# Side-chain changes in a minibinder against a pyridoxamine 5'-phosphate oxidase domain protein

The starting design is an 85-residue minibinder that lays its second and third helices against a pyridoxamine 5'-phosphate oxidase N-terminal domain-containing protein from Synergistaceae. All structures and binding outcomes here are computed, not measured.

Target sequence: MASKRQMYDFLSKNPFGFLATVSPEGPRVRPFMFQFEDQGCPLFCLSNDKEVFRQLKEDPRCEVAFCSPDWSVTLRIRGVAEFFPGLEQKSRILEGNETLKDMYKTPDNPLFEVFRLTQWEAFFWDFSGKKDPVEK

Starting binder: GRSRVPSPELAARLRALARALAAARARVDELDPDTQALLFRLEIQLFIILANMSDDTEVDFDFIRRIVERAERRARRVERKLRGR

Modelled complex:
């Protein structure tokens, strides 16, 4: 059983993933970046003018997958997207990411959204073939 | 302005940045830690650009162009470090 610390250590080094969402036309997927841990949950951000925002508002069930650059480890995190005002979290994002700062300018930008993955379950996989669940 | 697709010139610059990133990542172990961090920040820049463009919505390509200009400067700094070994 992997720890939450192991999961967040992995995410800090491998934040580039792909988020799958539910839609009326079936599953949808796109690139998506982990930001940081908040209240025991992975936190993500996006612009509310994107299709992914509408999909998550309609059905918040989702899963994100990450892979280490050498293809030796994957992490999958499944959960429920919980949107919230998150001005403190938005400020932290913009302080730590110059590209997102340029995109949104201020935490109160009306396009800027954050969500936590609540009720999450996560699993590591590697060449051992064994599914390794993450302890909450 | 906002558009569905980048100009051919901007698209070519983005592809060149992606190639520069790939070449530098292949040699990351040759770089000092500060330059490795710079390379990771370049990777973050390209990922955000690609994710932003990977949607059916219109994209502010004037904004993307400004990010590309900064990314190009960062890529040149990394390349100089690789050459100066």
């Amino acid at each position: 059983m992997a720890s939450k610390r192991q999961m967040y250590d992995f995410l800090s080094k491998n934040p580039f993933g792909f988020l799958a969402t539910v839609s009326p036309e079936g599953p949808r997927v796109r690139p998506f970046m982990f930001q940081f841990e908040d209240q025991g949950c992975p936190l993500f951000c996006l612009s509310n003018d994107k299709e992914v925002f509408r999909q998550l508002k309609e059905d918040p069930r989702c899963e994100v997958a990450f892979c280490s650059p050498d293809w030796s480890v994957t992490l999958r995190i499944r959960g429920v997207a919980e949107f919230f005002p998150g001005l403190e979290q938005k400020s932290r994002i913009l302080e730590g990411n110059e590209t997102l700062k340029d995109m949104y300018k201020t935490p109160d930008n009306p396009l800027f959204e954050v969500f936590r993955l609540t009720q999450w379950e996560a699993f590591f996989w590697d060449f051992s073939g064994k599914k390794d669940p993450v302890e909450k | 302005g906002r558009s569905r697709v980048p100009s051919p010139e901007l698209a070519a610059r983005l592809r060149a940045l992606a190639r520069a990133l790939a070449a530098a990542r292949a040699r990351v172990d040759e770089l000092d830690p500060d330059t490795q961090a710079l390379l990771f920040r370049l990777e973050i820049q390209l990922f955000i650009i690609l994710a932003n463009m990977s949607d059916d919505t219109e994209v502010d390509f004037d904004f993307i162009r400004r990010i590309v200009e900064r990314a190009e400067r960062r890529a040149r700094r990394v390349e100089r470090k690789l050459r100066g070994r």

On helix 2, binder F40, I44, F47 and A51 cover a hydrophobic patch around target F16 and P31–M33. The following loop meets target K50 and E51, while helix 3 runs along target E98–M103, forming salt bridges through binder R70 and R74. Each mutant is compared with the parent sequence, the best design up to that point.

## I44L+I48M

The I44L+I48M mutant is predicted to bind less strongly than the parent sequence. Binder L44 still touches target F16 and M33, and binder M48 keeps target M33, T99 and L100 while adding N97. The contacts do not explain the decline.

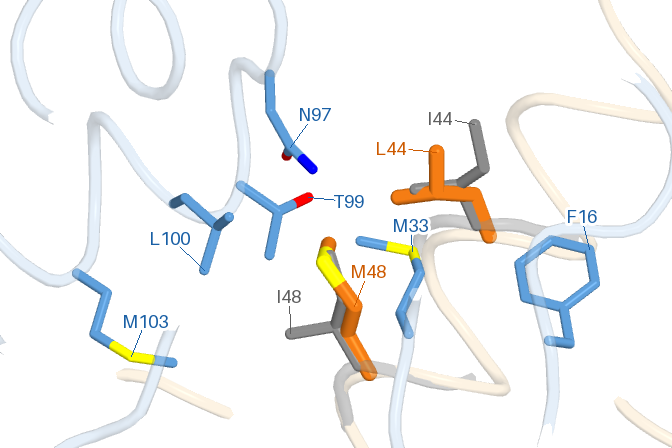
I44L+I48M near target F16, M33 and N97, with old side chains gray, new ones orange and target residues blue. The close-ups each come from a single predicted structure, whose polar contacts are dashed; the description keeps to bonds found in a majority of the models.

## E43K+A51D

Carrying E43K+A51D, the binder is expected to attach less firmly. Binder K43 stays against target F16, but D51 only grazes target P31, where alanine was seated, and binder N52 loses its backbone hydrogen bond to target K50. A carboxylate plausibly suits this nonpolar spot poorly, though either change could be responsible.

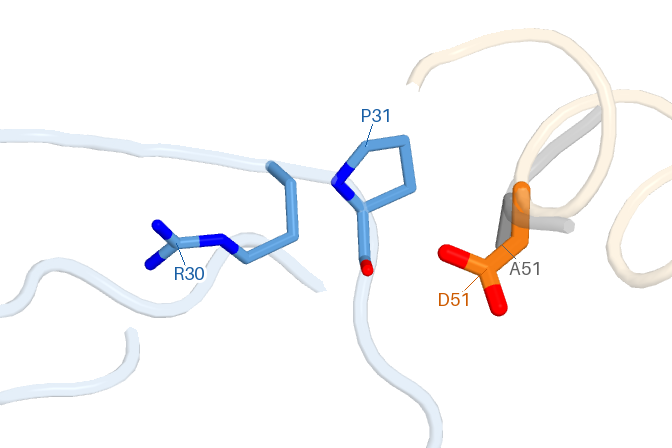
A51D beside target R30 and P31.

## D55E

The predicted effect of D55E on binding is about neutral, so the parent sequence stays. The longer side chain reaches a salt bridge with target R30 but gives up a hydrogen bond to the backbone of target E51, whose negative charge remains close. Gain and loss may cancel.

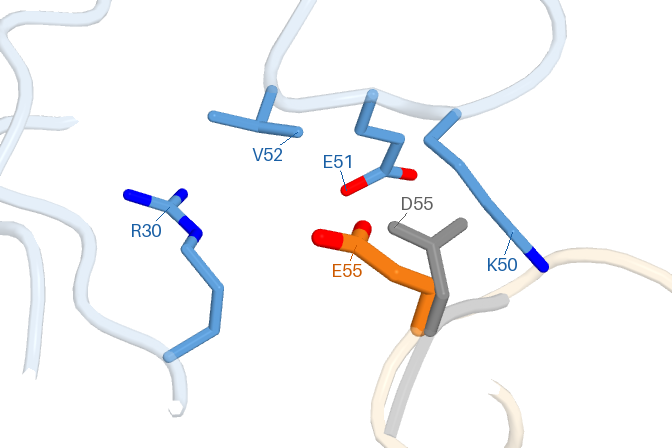
D55E among target R30, K50 and E51.

## A51I+T57G

The A51I+T57G mutant binds more strongly in the model and becomes the parent sequence. Alanine reached only target P31; isoleucine also reaches F32, which may bury more hydrophobic surface. Binder G57 forfeits the threonine's hydrogen bond to target K50. Elsewhere, binder L50 meets target P31 and binder R66 pairs with target D102.

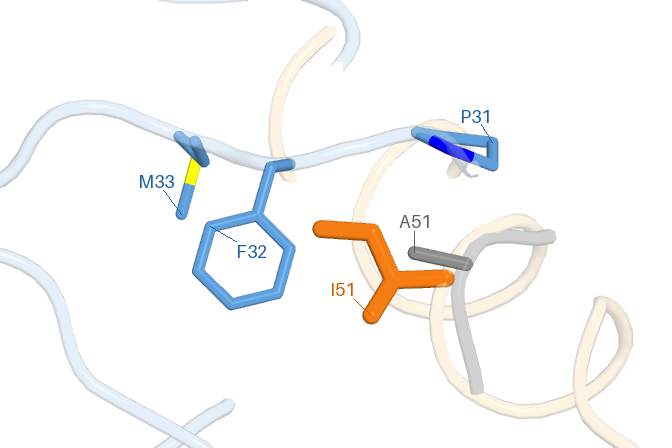
A51I beside target P31, F32 and M33.

## F47L+R74K

With F47L+R74K, the binder is predicted to attach far less firmly. Binder F47 spanned target F16, P31, F32 and M33, and binder R74 paired with target E98. The mutant cannot be placed reliably, so its contacts are unknown. Losing the central ring is the likelier cause, but that change is not isolated.

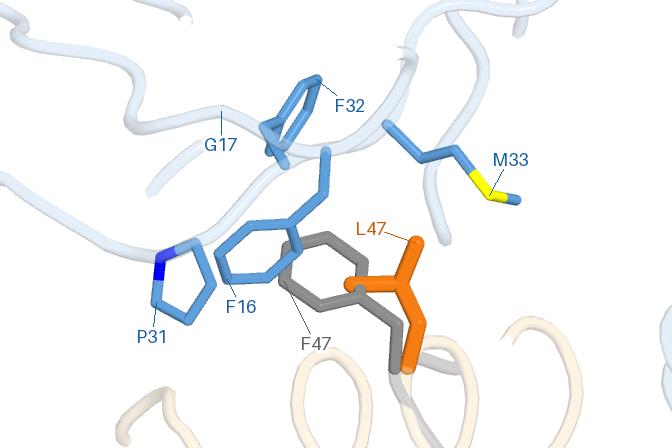
F47L with target F16 and P31–M33.

## I51N+F63H

The computed effect of I51N+F63H is unfavorable for binding. Binder N51 keeps target P31 but loses F32, and H63 merely brushes target M103, where phenylalanine lay against both D102 and M103. Both changes put polar groups where hydrophobic packing seems useful.

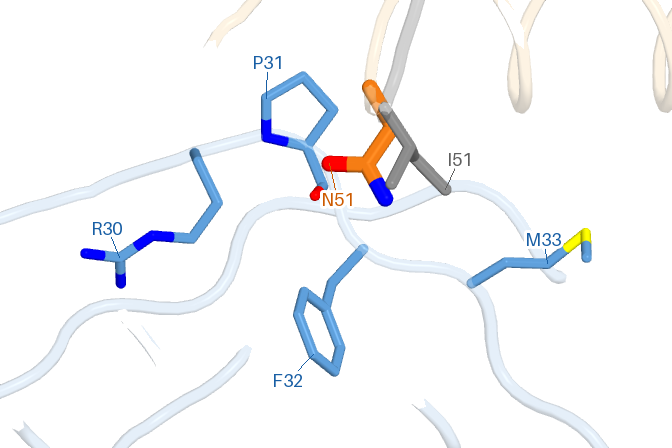
I51N beside target R30–M33.

## E43F

The E43F mutant is predicted to bind less strongly than the parent sequence. Either side chain rests against target F16, so the ring finds no new partner, and the contacts leave the loss unexplained.

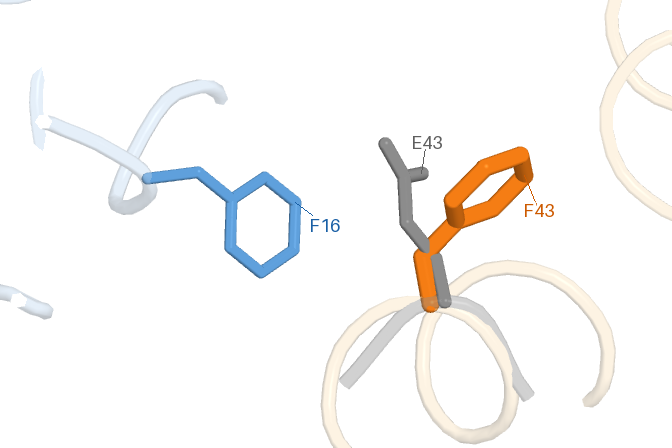
E43F next to target F16.

## I48T+F63L

Carrying I48T+F63L, the binder is expected to attach more firmly, and both changes go forward. Binder T48 leaves target M33, keeps T99 and L100, adds M103 and hydrogen-bonds to N97. Threonine's hydroxyl and methyl seem to suit this partly polar site. Binder L63 retains target D102 and M103, while binder Q45 gains target E98 and binder I51 gains target M33. The credit belongs to the pair.

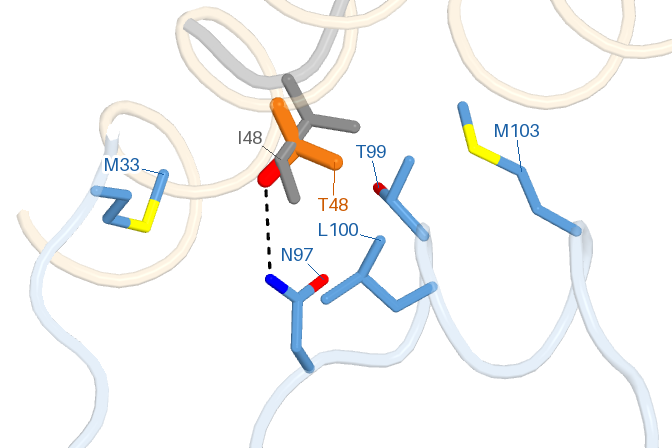
I48T among target M33, N97, T99, L100 and M103.

## I51V+E79Q

The modelled effect of I51V+E79Q on binding is roughly neutral, and neither change is kept. Valine loses target M33 but holds P31 and F32, which may be enough. Binder residue 79, on helix 3, makes no lasting target contact in either form.

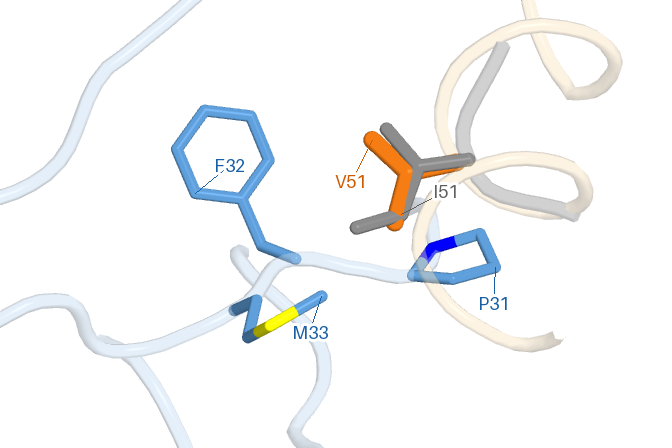
I51V beside target P31, F32 and M33.

## G57T

The G57T mutant is predicted to bind about as strongly as the parent sequence, so glycine stays. Threonine restores the loop's hydrogen bond to target K50 without evident benefit. This suggests that A51I drove the earlier gain from A51I+T57G.

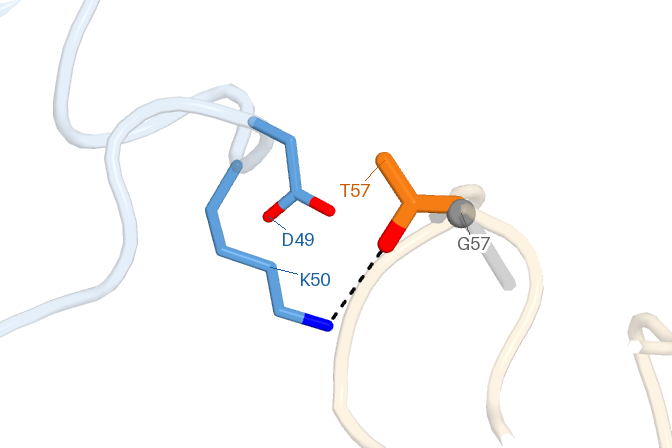
G57T near target D49 and K50.

## F40T+R70L

With F40T+R70L, the binder is expected to hold less firmly. Binder F40 lay against target K13, P15 and F16, and binder R70 formed a salt bridge with target D102. Neither shorter replacement keeps a steady contact, so either loss could matter.

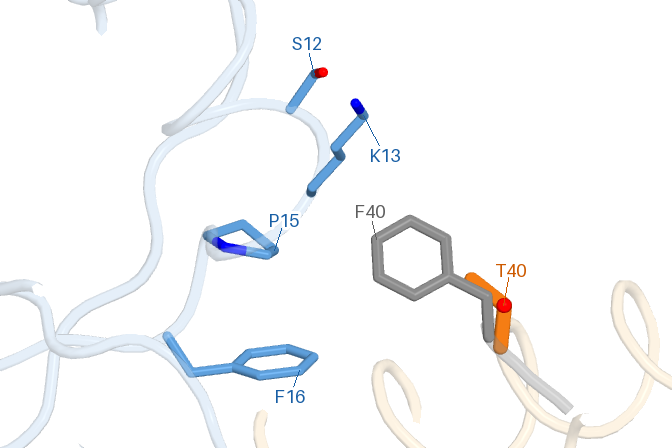
F40T near target K13, P15 and F16.

## N52D

The predicted effect of N52D is favorable for binding, and this mutant becomes the parent sequence. At the end of helix 2, aspartate preserves the backbone hydrogen bond to target K50 and the contact with target M103, and adds a salt bridge to that lysine. Complementary charge with almost no change in shape probably explains the gain. Binder L50 also settles against target P31.

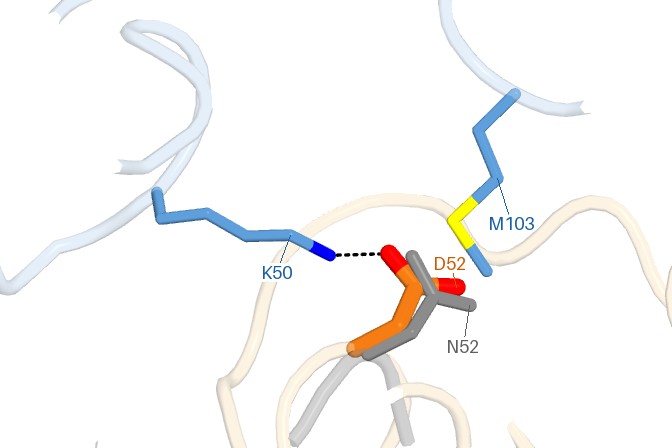
N52D with target K50 and M103.

## G57T alongside D52

On this parent sequence, G57T again leaves predicted binding about as strong and is not kept. Glycine only skimmed target D49 and K50, whereas threonine rests against the lysine and hydrogen-bonds to it. Binder L50 loses target P31, and the exchange apparently amounts to little.

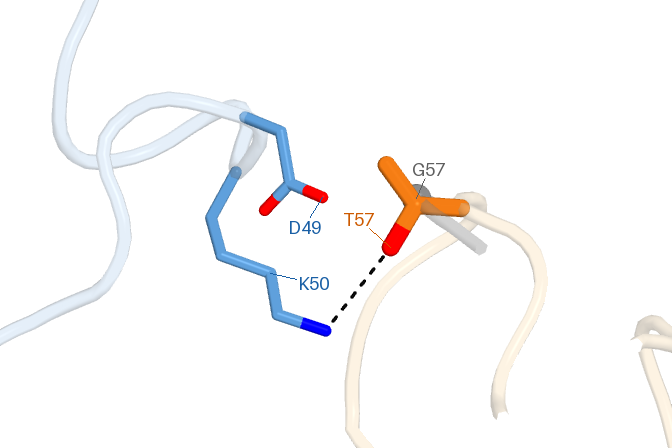
G57T beside target D49 and K50.

## I51Y+L63I

Carrying I51Y+L63I, the binder attaches less firmly in the model. Tyrosine keeps target F32 and reaches target L46 and the S47 backbone, but abandons P31 and M33. Binder I63 loses target D102, and binder T48 loses its hydrogen bond to target N97. The ring may be too bulky to preserve the surrounding fit.

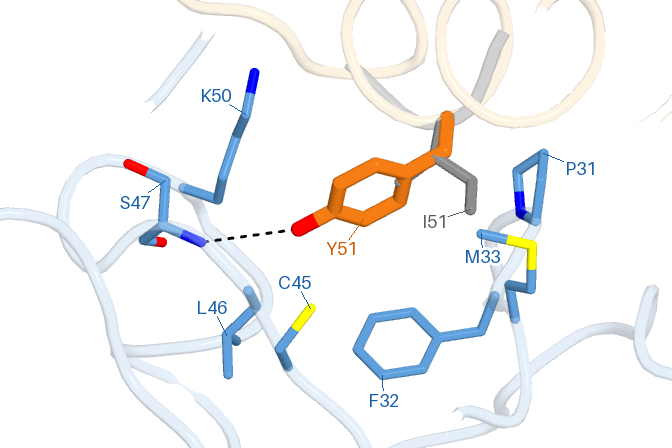
I51Y among target P31–M33, L46 and S47.

## T48W+I67L

The computed effect of T48W+I67L is strongly unfavorable for binding. Tryptophan reaches target M33 and C45 but sacrifices the N97 hydrogen bond. Binder L67 adds target D102 and M103, while binder Q45 loses target E98 and binder L63 loses target D102. The large indole may disturb the seating of both helices, though L67 could contribute.

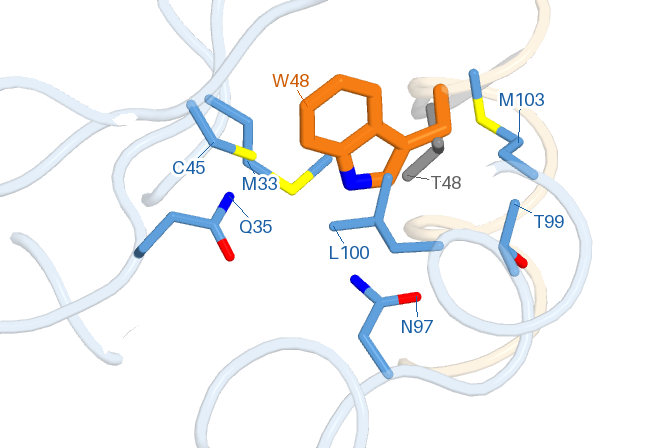
T48W among target M33, C45, N97, T99 and L100.

## I51A+I67V

The I51A+I67V mutant is predicted to bind less strongly than the parent sequence. Alanine retains target P31 but cannot reach F32 or M33, while binder V67 still touches target T99. Lost packing at binder position 51 is the more apparent explanation.

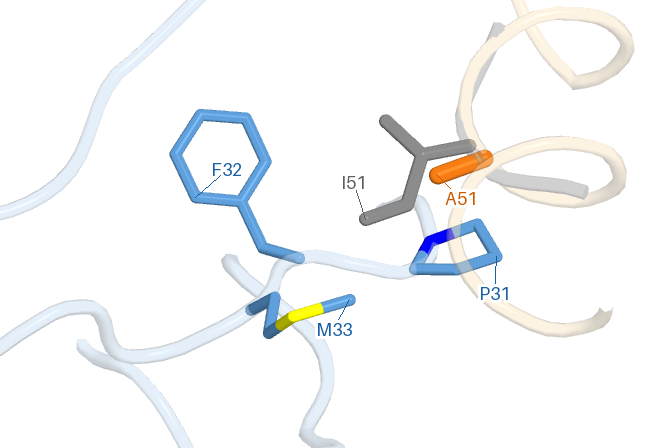
I51A beside target P31, F32 and M33.

## F40L+T48I

With F40L+T48I, the binder is expected to attach less firmly. Leucine fails to keep the ring's contacts with target P15 and F16. Isoleucine regains target M33 but loses M103 and has no hydroxyl to offer N97. Either change could account for the decline.

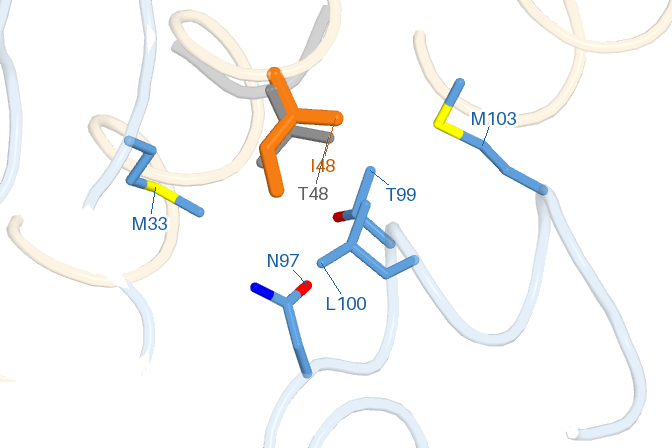
T48I among target M33, N97 and M103.

## I67Q+R74N

The predicted effect of I67Q+R74N is unfavorable for binding. Binder Q67 stays against target T99 and adds hydrogen bonds to it and D102, but N74 loses the salt bridge to target E98. The new bonds may not repay that loss and the cost of desolvating glutamine.

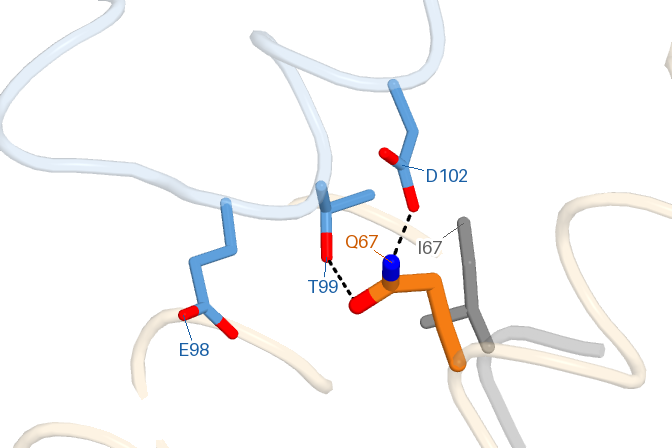
I67Q near target E98, T99 and D102.

## The design with I48T+A51I+N52D+T57G+F63L

The best design of the series is the N52D mutant, which also carries A51I+T57G and I48T+F63L. It is predicted to bind far better than the start, with a confidently modelled interface.

Final binder: GRSRVPSPELAARLRALARALAAARARVDELDPDTQALLFRLEIQLFTILIDMSDDGEVDFDLIRRIVERAERRARRVERKLRGR

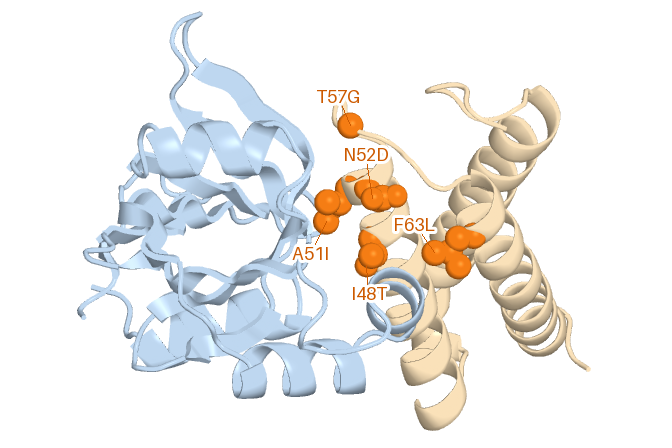
The final complex, with the target pale blue, the binder pale orange and side chains that differ from the start as orange spheres.

## What this target wants from a binder

The predictions favor a hydrophobic face on helix 2, with aromatic F40 over target P15 and F16, and F47 across target F16 and P31–M33, supported by binder I44. Binder position 51 does best with isoleucine or valine, reaching both target P31 and F32. Beside this face, they favor a small hydrogen-bonding threonine at binder 48 for target N97, and aspartate at binder 52 for target K50. On helix 3, the preferred design packs with L63 and I67 and keeps R70 and R74 opposite target D102 and E98.

The predictions argue against shrinking the rings at binder 40 and 47, tryptophan at 48, phenylalanine at 43, tiny, polar or bulky residues at 51, and removing either arginine. Most of these warnings rest on paired changes, so individual blame is inferred. New polar contacts from binder loop positions 55 and 57 bring no clear predicted gain.